# Mutating a minibinder against a Caulobacter Knr4/Smi1-like protein

The target was a Knr4/Smi1-like domain-containing protein from Caulobacter.

Target sequence: MSEFDDLMSAKGNGSPIDQLTTGPVIGIDEYKPGKEIIPQSYVDFITNIGHGTIGDDALKLYDGLVDPREIFDFEPEWSNHVALFGDNMSGVLFGFDTRTGSVVEIDAYGALKAARPSNFPDFIRTALSQLSTL

Starting binder sequence: SRYRYERLKRYLPFLIMAKIIQIVGNLTDEEFAKRKAKRSALVKEKEAKGIELTDEIIDEIVEEVLQ

Folding the sequences together gives this model.
């Protein structure tokens, strides 16, 4: 039983996740189990559902994790314990606090705050529900 | 180099919008949506022409979006 079986069943049927592509996942192996927490739900999502851009440039999920020090010249203090997984294509990054596995948001100025919701399954389902048009 | 540039493309839309926000600060929702659409169109145009997105080209895109 997978966390996202319902989403996987909907893929190919006009779902927002139809735009996502599975493939090689980059940068996850660098995070050591038992020391750095990457949610298994994220690993399952990116492996089985995929990565890419969703909606009209509304959400982008990377093909793995990105080190925030690639993006910010000034190297924010939190950069050693954040792994980025996507952005809203509008100036907000999404990542994991690797000490807890919680989702965080980083704005264009490098200010970090907890996401709401902060667990990945609820976070991603909320994000996807906001892209659906009824 | 080219390898690092290929990795940059993953978060390029964020990077451009972040630079715009840093320059102009507060935008109305309407003005933000306009700049976002222009950013997307310009990035697609450069990619379709096979133009390598150097730091200088990225800055040119930011300047053009702000016009």
């Amino acid at each position: 039983m997978s966390e996202f079986d319902d989403l996987m069943s909907a893929k190919g049927n006009g779902s927002p996740i139809d735009q996502l592509t599975t493939g090689p996942v980059i940068g996850i192996d660098e995070y050591k189990p038992g020391k750095e927490i990457i949610p298994q739900s994220y690993v399952d999502f990116i492996t089985n559902i995929g990565h890419g851009t969703i909606g009209d440039d509304a959400l982008k999920l990377y093909d793995g994790l990105v080190d925030p020090r690639e993006i910010f010249d000034f190297e924010p203090e939190w950069s050693n314990h954040v792994a980025l997984f996507g952005d809203n294509m509008s100036g907000v990054l999404f990542g994991f606090d690797t000490r807890t596995g919680s989702v965080v948001e980083i704005d264009a100025y490098g200010a970090l705050k907890a996401a709401r919701p902060s667990n990945f399954p609820d976070f991603i389902r909320t994000a996807l529900s906001q892209l659906s048009t009824l | 180099s080219r390898y690092r540039y290929e990795r940059l493309k993953r978060y390029l839309p964020f990077l451009i919008m972040a630079k715009i926000i840093q320059i102009v600060g507060n935008l109305t929702d309407e003005e933000f949506a306009k700049r976002k659409a222009k950013r997307s169109a310009l990035v697609k145009e450069k990619e379709a022409k096979g133009i390598e997105l150097t730091d200088e080209i990225i800055d040119e895109i930011v300047e053009e979006v702000l016009q």

Every structure and outcome here was computed, by comparing predicted complexes, and none was measured.

## Helix 1 and the target's nonpolar surface

Variant A18M+F32L, compared with the starting binder, gave a predicted gain in affinity. On binder helix 1, Ala18 had reached only the target's Ala108, whereas the long, flexible methionine also lay against Ile71 and Phe72. On helix 2, Leu32 kept the contact that phenylalanine had made with target Ser90. Added nonpolar burial seemed the likelier cause, though the mutations were not separated. This design became the incumbent, the best so far and the parent of the next.

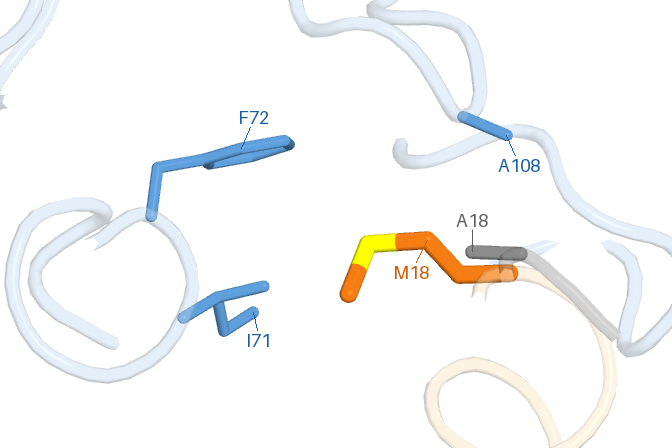
A18M beside target Ile71, Phe72 and Ala108, with the old side chain gray, the new one orange and target residues blue. Each close-up shows one of several predicted models, with close polar atoms joined by dashes; some don't hold up in repeat predictions, and the text doesn't count them.

Once L12E+P13G+I23K was introduced, the binder was predicted to bind more tightly. Glu12 formed a salt bridge with target Lys60, where leucine had made no lasting contact. Gly13 gave up most of proline's contact with target Met89, and Lys23, like the isoleucine before it, stayed clear of the target. The new charge pair may have helped, as may removing a proline from within a helix. All three mutations were carried forward.

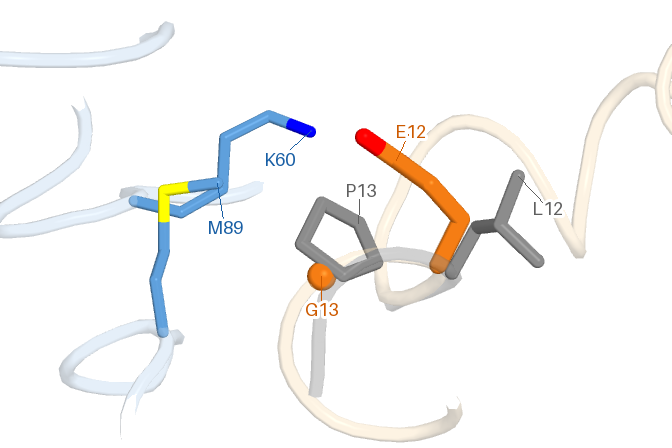
P13G and L12E with target Lys60 and Met89.

F14I+Q22M, applied to this incumbent, yielded a much looser binder in the model. The binder's Phe14 had occupied a site formed by target Ile71, Asp87, Gly91, Val92 and Leu93. Isoleucine lost Ile71 and Val92 and lay toward Met89 and Ser90 instead. Met22, lacking glutamine's amide, lost the hydrogen bond to the backbone of target Ala108, along with the contact with Tyr109. Either change could have been costly, and neither was kept.

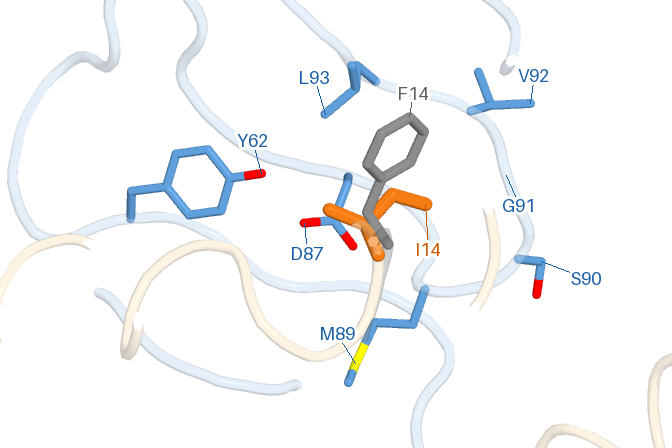
F14I among target Tyr62, Asp87, Met89, Ser90, Gly91, Val92 and Leu93.

## Along helix 1, from the target's Tyr62 to Tyr109

For the Y11H+S40K variant, predicted affinity declined sharply. The binder's Tyr11 had rested against target Tyr62, Val66 and Ile71 while hydrogen bonding to Glu70, and the shorter histidine reached neither Val66 nor Glu70. On helix 2, Lys40 traded serine's hydrogen bond to target Asp57 for a salt bridge with Asp56. The binder's links from Lys9 and Glu12 to target Lys60 also disappeared, suggesting a wider disturbance that the new charge pair could not offset.

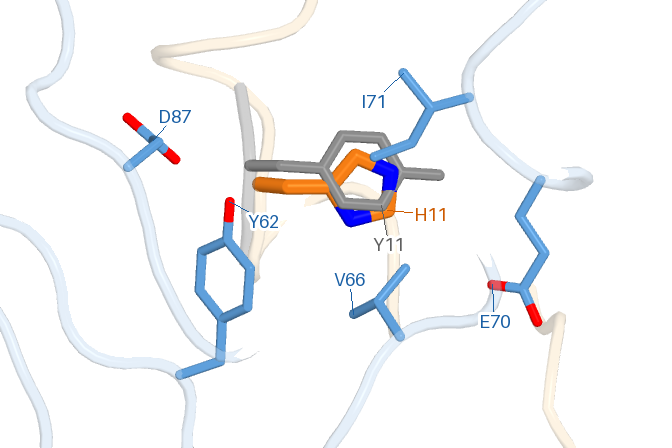
Y11H with target Tyr62, Val66, Glu70, Ile71 and Asp87.

Variant R2E+I21G+Q22R showed a computed loss in affinity. The binder's Ile21 had covered target Ala108 and Tyr109 and made a backbone hydrogen bond to the latter, whereas glycine only grazed Tyr109. Arg22 left the same pair of target residues for a salt bridge with Asp73, and position 2 stayed off the interface. Uncovering this patch, with a glycine that could also loosen the helix, probably outweighed the salt bridge.

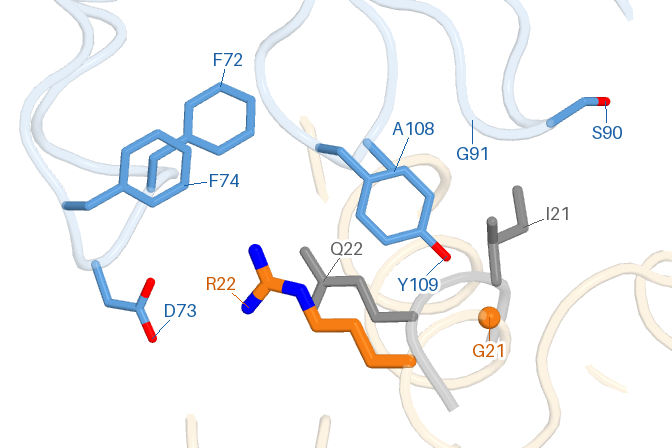
Q22R and I21G near target Phe72, Asp73, Ala108 and Tyr109.

With M18K+L32Y+L53I, the binder became weaker in the prediction. Lys18 still met target Phe72 and Ala108 but lost Ile71, and it brought a charge to a nonpolar patch, a plausible penalty. Tyr32 added a hydrogen bond to the backbone of target Ser90, while the binder's loop residue 53 remained out of contact. The salt bridge from Glu12 to target Lys60 was lost as well. The incumbent stood.

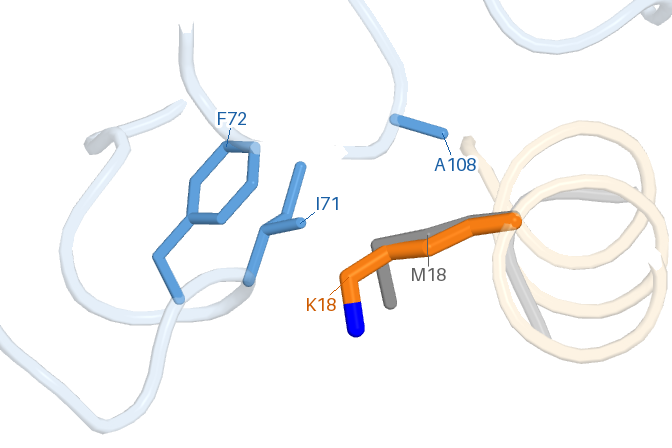
M18K against target Ile71, Phe72 and Ala108.

R2S+M18A+K49Q yielded a binder predicted to be about equivalent to the incumbent, and it was not adopted. Binder positions 2 and 49 made no steady contact before or after. Ala18 retreated to target Ala108 alone, but the binder's Phe14 picked up target Phe72 and Ala108. The ring apparently covered for the missing methionine, which cautioned against crediting the first design's gain to Met18 alone.

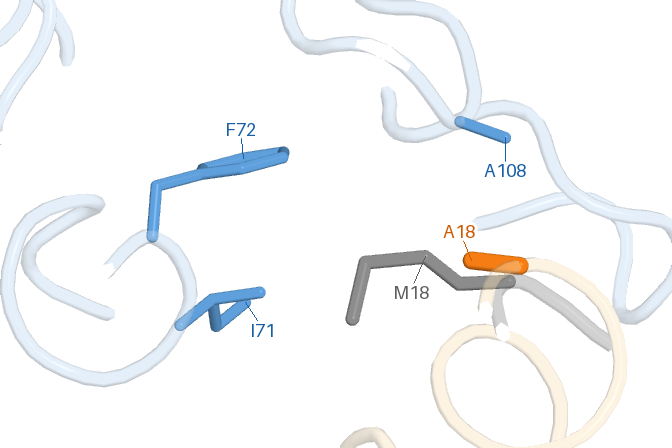
M18A with target Ile71, Phe72 and Ala108.

For F14G+I21V, the modelled affinity fell steeply. Gly14 vacated the site that phenylalanine had filled and merely brushed target Asp87 and Met89. Val21 kept target Ala108 and the backbone hydrogen bond to Tyr109, but no longer leaned on that tyrosine. The binder's Lys9 and Glu12 also let go of target Lys60. An empty site, together with a second consecutive glycine in the helix, was the likeliest explanation.

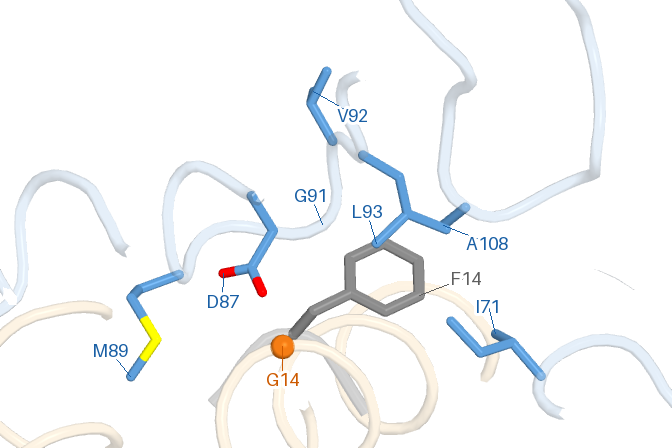
F14G among target Ile71, Asp87, Met89, Gly91, Val92, Leu93 and Ala108.

## Helix 1 against the target's Lys60 to Ile71 stretch

Variant Y11F+E12G gave a large predicted loss in affinity. Phe11 preserved the ring contacts with target Tyr62, Val66 and Ile71 but had no hydroxyl for Glu70, and Gly12 gave up the salt bridge to Lys60. Nearby, the binder's Lys9 lost its backbone hydrogen bond to target Lys60, and its Arg10 came away from target Tyr62 and Gly64. Glycine beside Gly13 may have destabilized the helix, so the hydroxyl's own share remained uncertain.

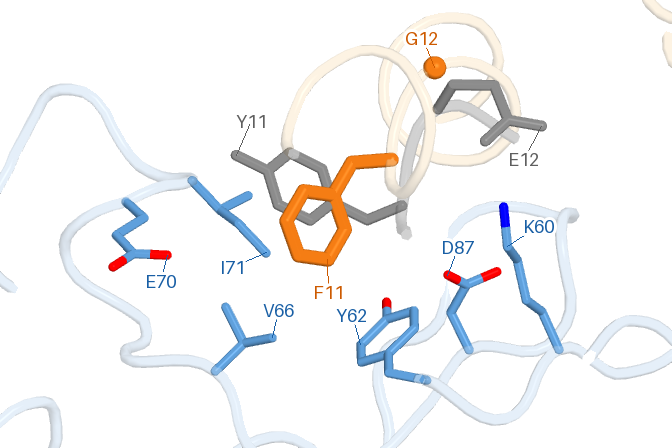
Y11F and E12G with target Lys60, Tyr62, Val66, Glu70 and Ile71.

Once K9E+Y11L was introduced, the binder was expected to be weaker. Glu9 lost the backbone hydrogen bond to target Lys60, even though its charge looked complementary. Leu11 retained target Tyr62 and Ile71 but lost Val66 and Glu70. The binder's Arg10 and Phe14 shed contacts too, as though the helix sat less snugly.

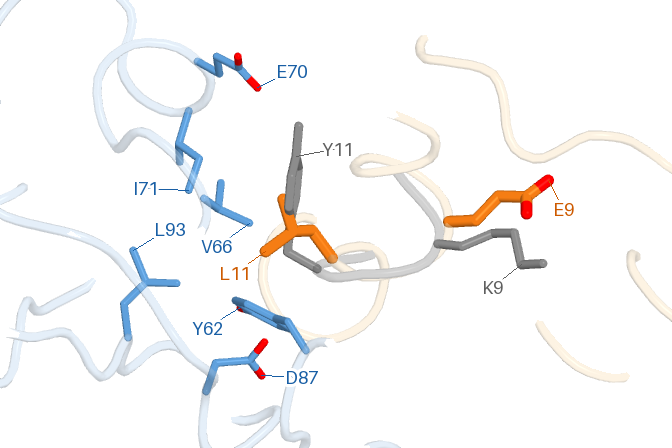
Y11L and K9E, with target Tyr62, Val66, Glu70, Ile71, Asp87 and Leu93.

Y11W+I21M+Q22Y yielded a looser binder by prediction. Trp11 covered tyrosine's nonpolar partners and touched target Glu70 without hydrogen bonding to it. Met21 kept the backbone bond to target Tyr109, but its side chain moved to Gly91, while Tyr22 reproduced glutamine's contacts. The binder's Arg7 lost its salt bridge to target Glu70, and its Met18 lost target Ile71. The bulkier indole may have displaced these neighbors.

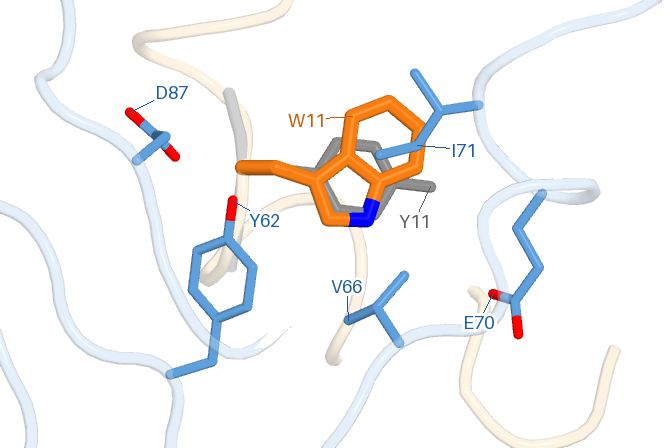
Y11W beside target Tyr62, Val66, Glu70, Ile71 and Asp87.

For the K9W+R10K variant, computed affinity held about steady, and the incumbent was retained. Trp9 kept the hydrogen bond to target Lys60, as a backbone interaction allows. Lys10 preserved arginine's backbone bond to target Lys60 and its salt bridge with Asp63, though not the contacts with Tyr62 and Gly64. The binder's Arg4 gained a hydrogen bond to the backbone of target Glu70. Positive charge at position 10 seemed to matter more than which residue supplied it.

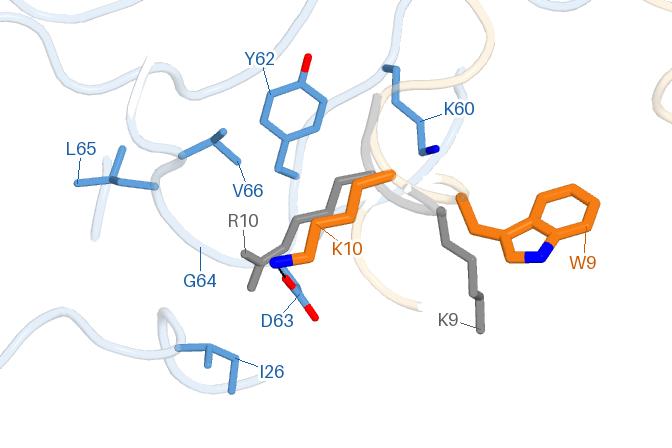
R10K and K9W near target Lys60, Tyr62, Asp63, Gly64 and Val66.

## Both helices and the target's Asp87 to Leu93 stretch

Variant F14V+L32V+R35P brought a predicted gain in affinity. Val14 kept target Asp87, Gly91 and Leu93 while giving up Ile71 and Val92, and the binder's Met18 extended onto target Gly91 and Leu93. On helix 2, Val32 only skimmed target Ser90, position 35 remained off the interface, and Lys36 regained contact with target Asp57. Valine may have let the methionine settle deeper, but the contacts did not fully explain the gain, and proline's effect on its helix was unknown. This design became the incumbent despite losing the salt bridge from Glu12 to target Lys60.

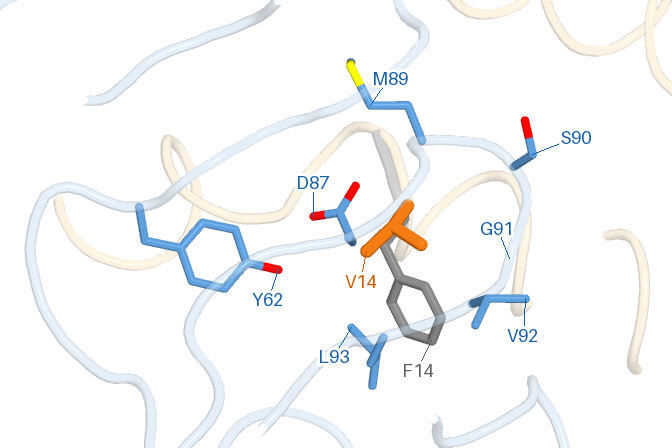
F14V among target Tyr62, Asp87, Met89, Ser90, Gly91, Val92 and Leu93.

With R7H+V14I, the new incumbent became a weaker binder in the model. His7 replaced arginine's salt bridge to target Glu70 with hydrogen bonds, and the binder's Glu6 came close to that same acidic residue. Ile14 kept valine's contacts and spread toward target Met89 and Ser90, as it had in the earlier isoleucine design. Poorer charge pairing, an awkward fit of the extra carbon, or both could have been responsible.

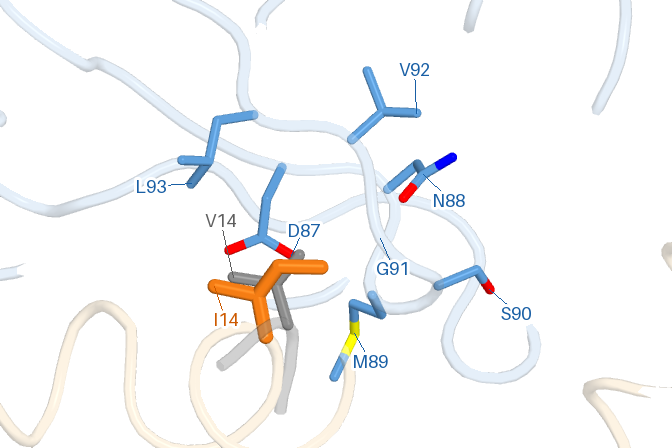
V14I with target Asp87, Asn88, Met89, Ser90, Gly91, Val92 and Leu93.

Q22Y+S40H yielded a far looser predicted binder. Tyr22 lost glutamine's hydrogen bond to the backbone of target Ala108 and, unlike in its earlier appearance, found no stable partner. His40 still hydrogen bonded to target Asp57 and also pressed against it. The binder's Tyr11 lost its bond to target Glu70, and its Met18 lost target Gly91, hinting that the larger side chains had shifted the whole binder.

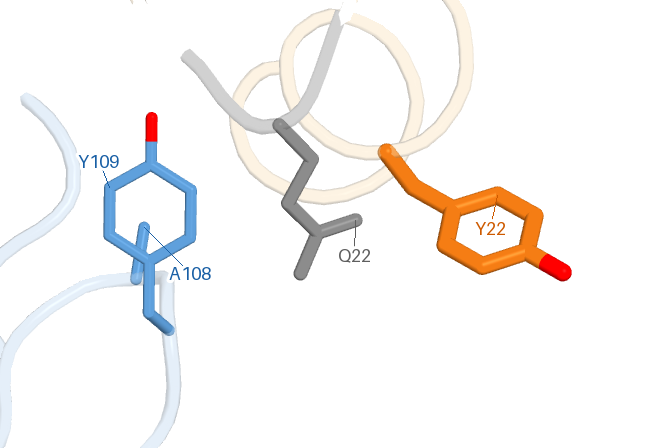
Q22Y with target Ala108 and Tyr109.

For R7K+R39Y, predicted affinity was essentially unchanged, so the incumbent stayed. Lys7 maintained the salt bridge with target Glu70, and on helix 2, Tyr39 made the hydrogen bond to the backbone of target Met89 that arginine had made. The binder's Ser40 lost its bond to target Asp57, while its Met17, Val32 and Lys36 gained contacts along target Met89 to Gly91. Each replacement apparently supplied the chemistry its position needed.

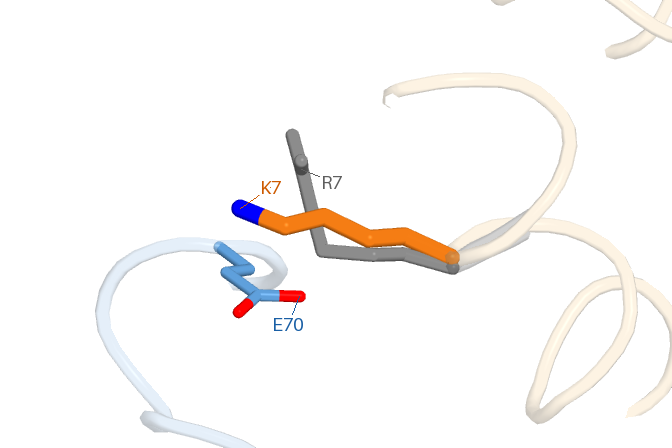
R7K beside target Glu70.

Variant M18A+K23Y showed a large computed loss in affinity. The binder's Met18 had spanned target Ile71, Phe72, Gly91, Leu93 and Ala108, of which alanine kept only Ala108. Position 23 stayed out of contact. M18A had been tolerated alongside Phe14, but Val14 was presumably too small to cover the exposed surface. The two positions therefore appeared to share one job, although an indirect effect of Tyr23 could not be excluded.

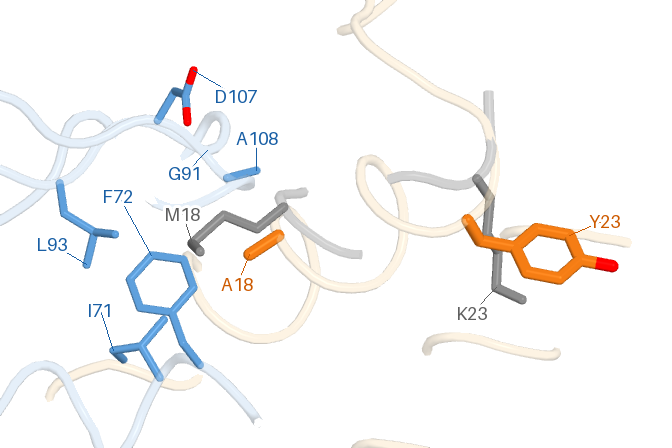
M18A and K23Y, with target Ile71, Phe72, Gly91, Leu93, Asp107 and Ala108.

Once R7E+K9V+R39Y was introduced, the binder was predicted to be weaker. Glu7 lost the salt bridge to target Glu70 and sat near Asp63, a like charge. Val9 lost the backbone hydrogen bond to target Lys60, while Tyr39 again bonded to the backbone of target Met89. Because R39Y had been tolerated alongside R7K, suspicion fell on the charge reversal and on Val9.

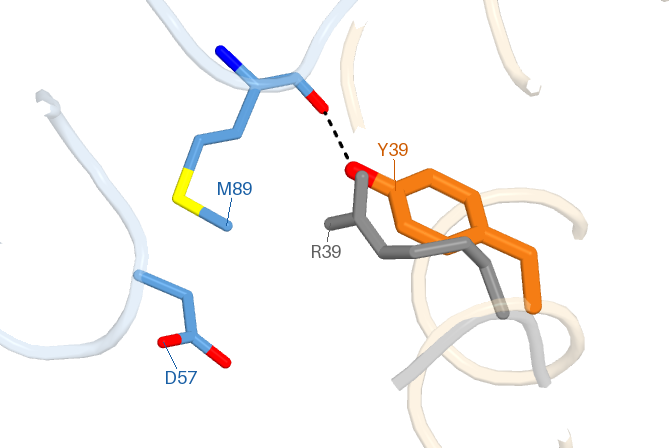
R39Y with target Asp57 and Met89.

V14F+M18R+V32L yielded a looser binder according to the model. Phe14 regained its broad footprint, including target Ile71 and Val92, and Leu32 grazed target Ser90 much as valine had. Arg18 hydrogen bonded to the backbone of target Ile71 but lost the nonpolar contacts except for Ala108. The binder's Gln22 also lost its bond to target Ala108. As with lysine, a charge at position 18 seemed ill suited to this surface, though undoing the two valines may have contributed.

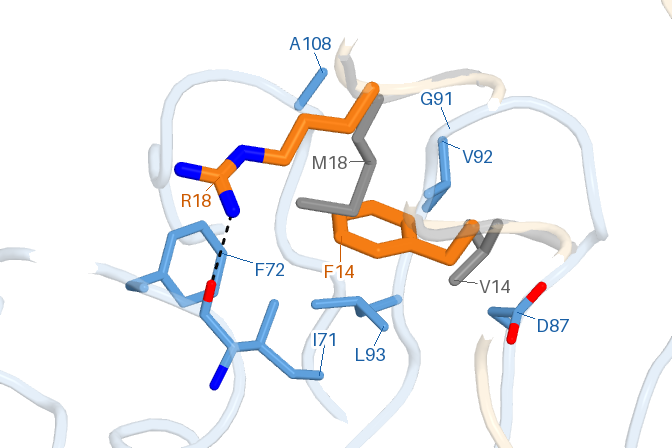
V14F and M18R among target Ile71, Phe72, Asp87, Gly91, Val92, Leu93 and Ala108.

## The interface as a whole

The best design was the one produced by F14V+L32V+R35P. Relative to the start it carried L12E+P13G+F14V+A18M+I23K+F32V+R35P, and it was predicted to bind far better, with a confidently modelled interface.

Final binder sequence: SRYRYERLKRYEGVLIMMKIIQKVGNLTDEEVAKPKAKRSALVKEKEAKGIELTDEIIDEIVEEVLQ

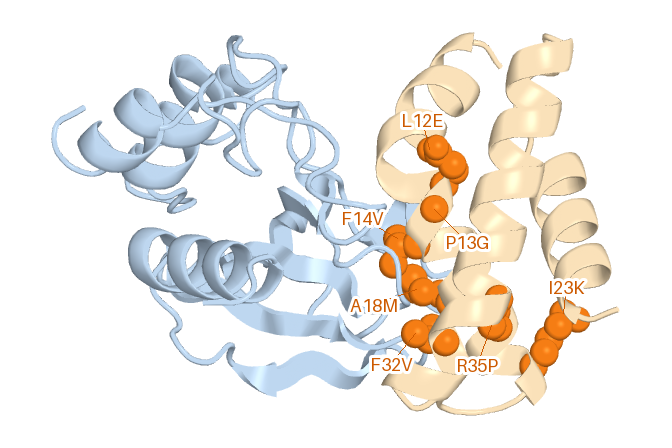
The whole final complex, with the target pale blue, the binder pale orange and side chains that differ from the start as orange spheres.

Mutations always came in groups, so the preferences at single positions were inferences. The predictions favored a binder whose helix 1 covered the target's nonpolar surface around Ile71, Phe72, Leu93 and Ala108. Binder positions 14 and 18 did this together, best as valine and methionine, with phenylalanine at 14 able to accommodate alanine at 18. Every design that replaced the binder's Tyr11 fared worse, suggesting that the target's Tyr62, Val66 and Ile71 suited a ring with a hydroxyl reaching Glu70. The binder's Ile21 and Gln22 were likewise best left in place, against target Ala108 and Tyr109.

Around that core, the predictions favored arginine or lysine at binder positions 7 and 10, facing target Glu70 and Asp63, and intact backbone hydrogen bonds from positions 9 and 10 to target Lys60. On helix 2, they favored Lys36 and a small Ser40 beside target Asp57, with arginine or tyrosine at 39 bonding to the backbone of target Met89. The changes to avoid were glycine at binder positions 12, 14 or 21, isoleucine at 14, a positive charge at 18, an acid at 7, bulk at 40, and small side chains at both 14 and 18.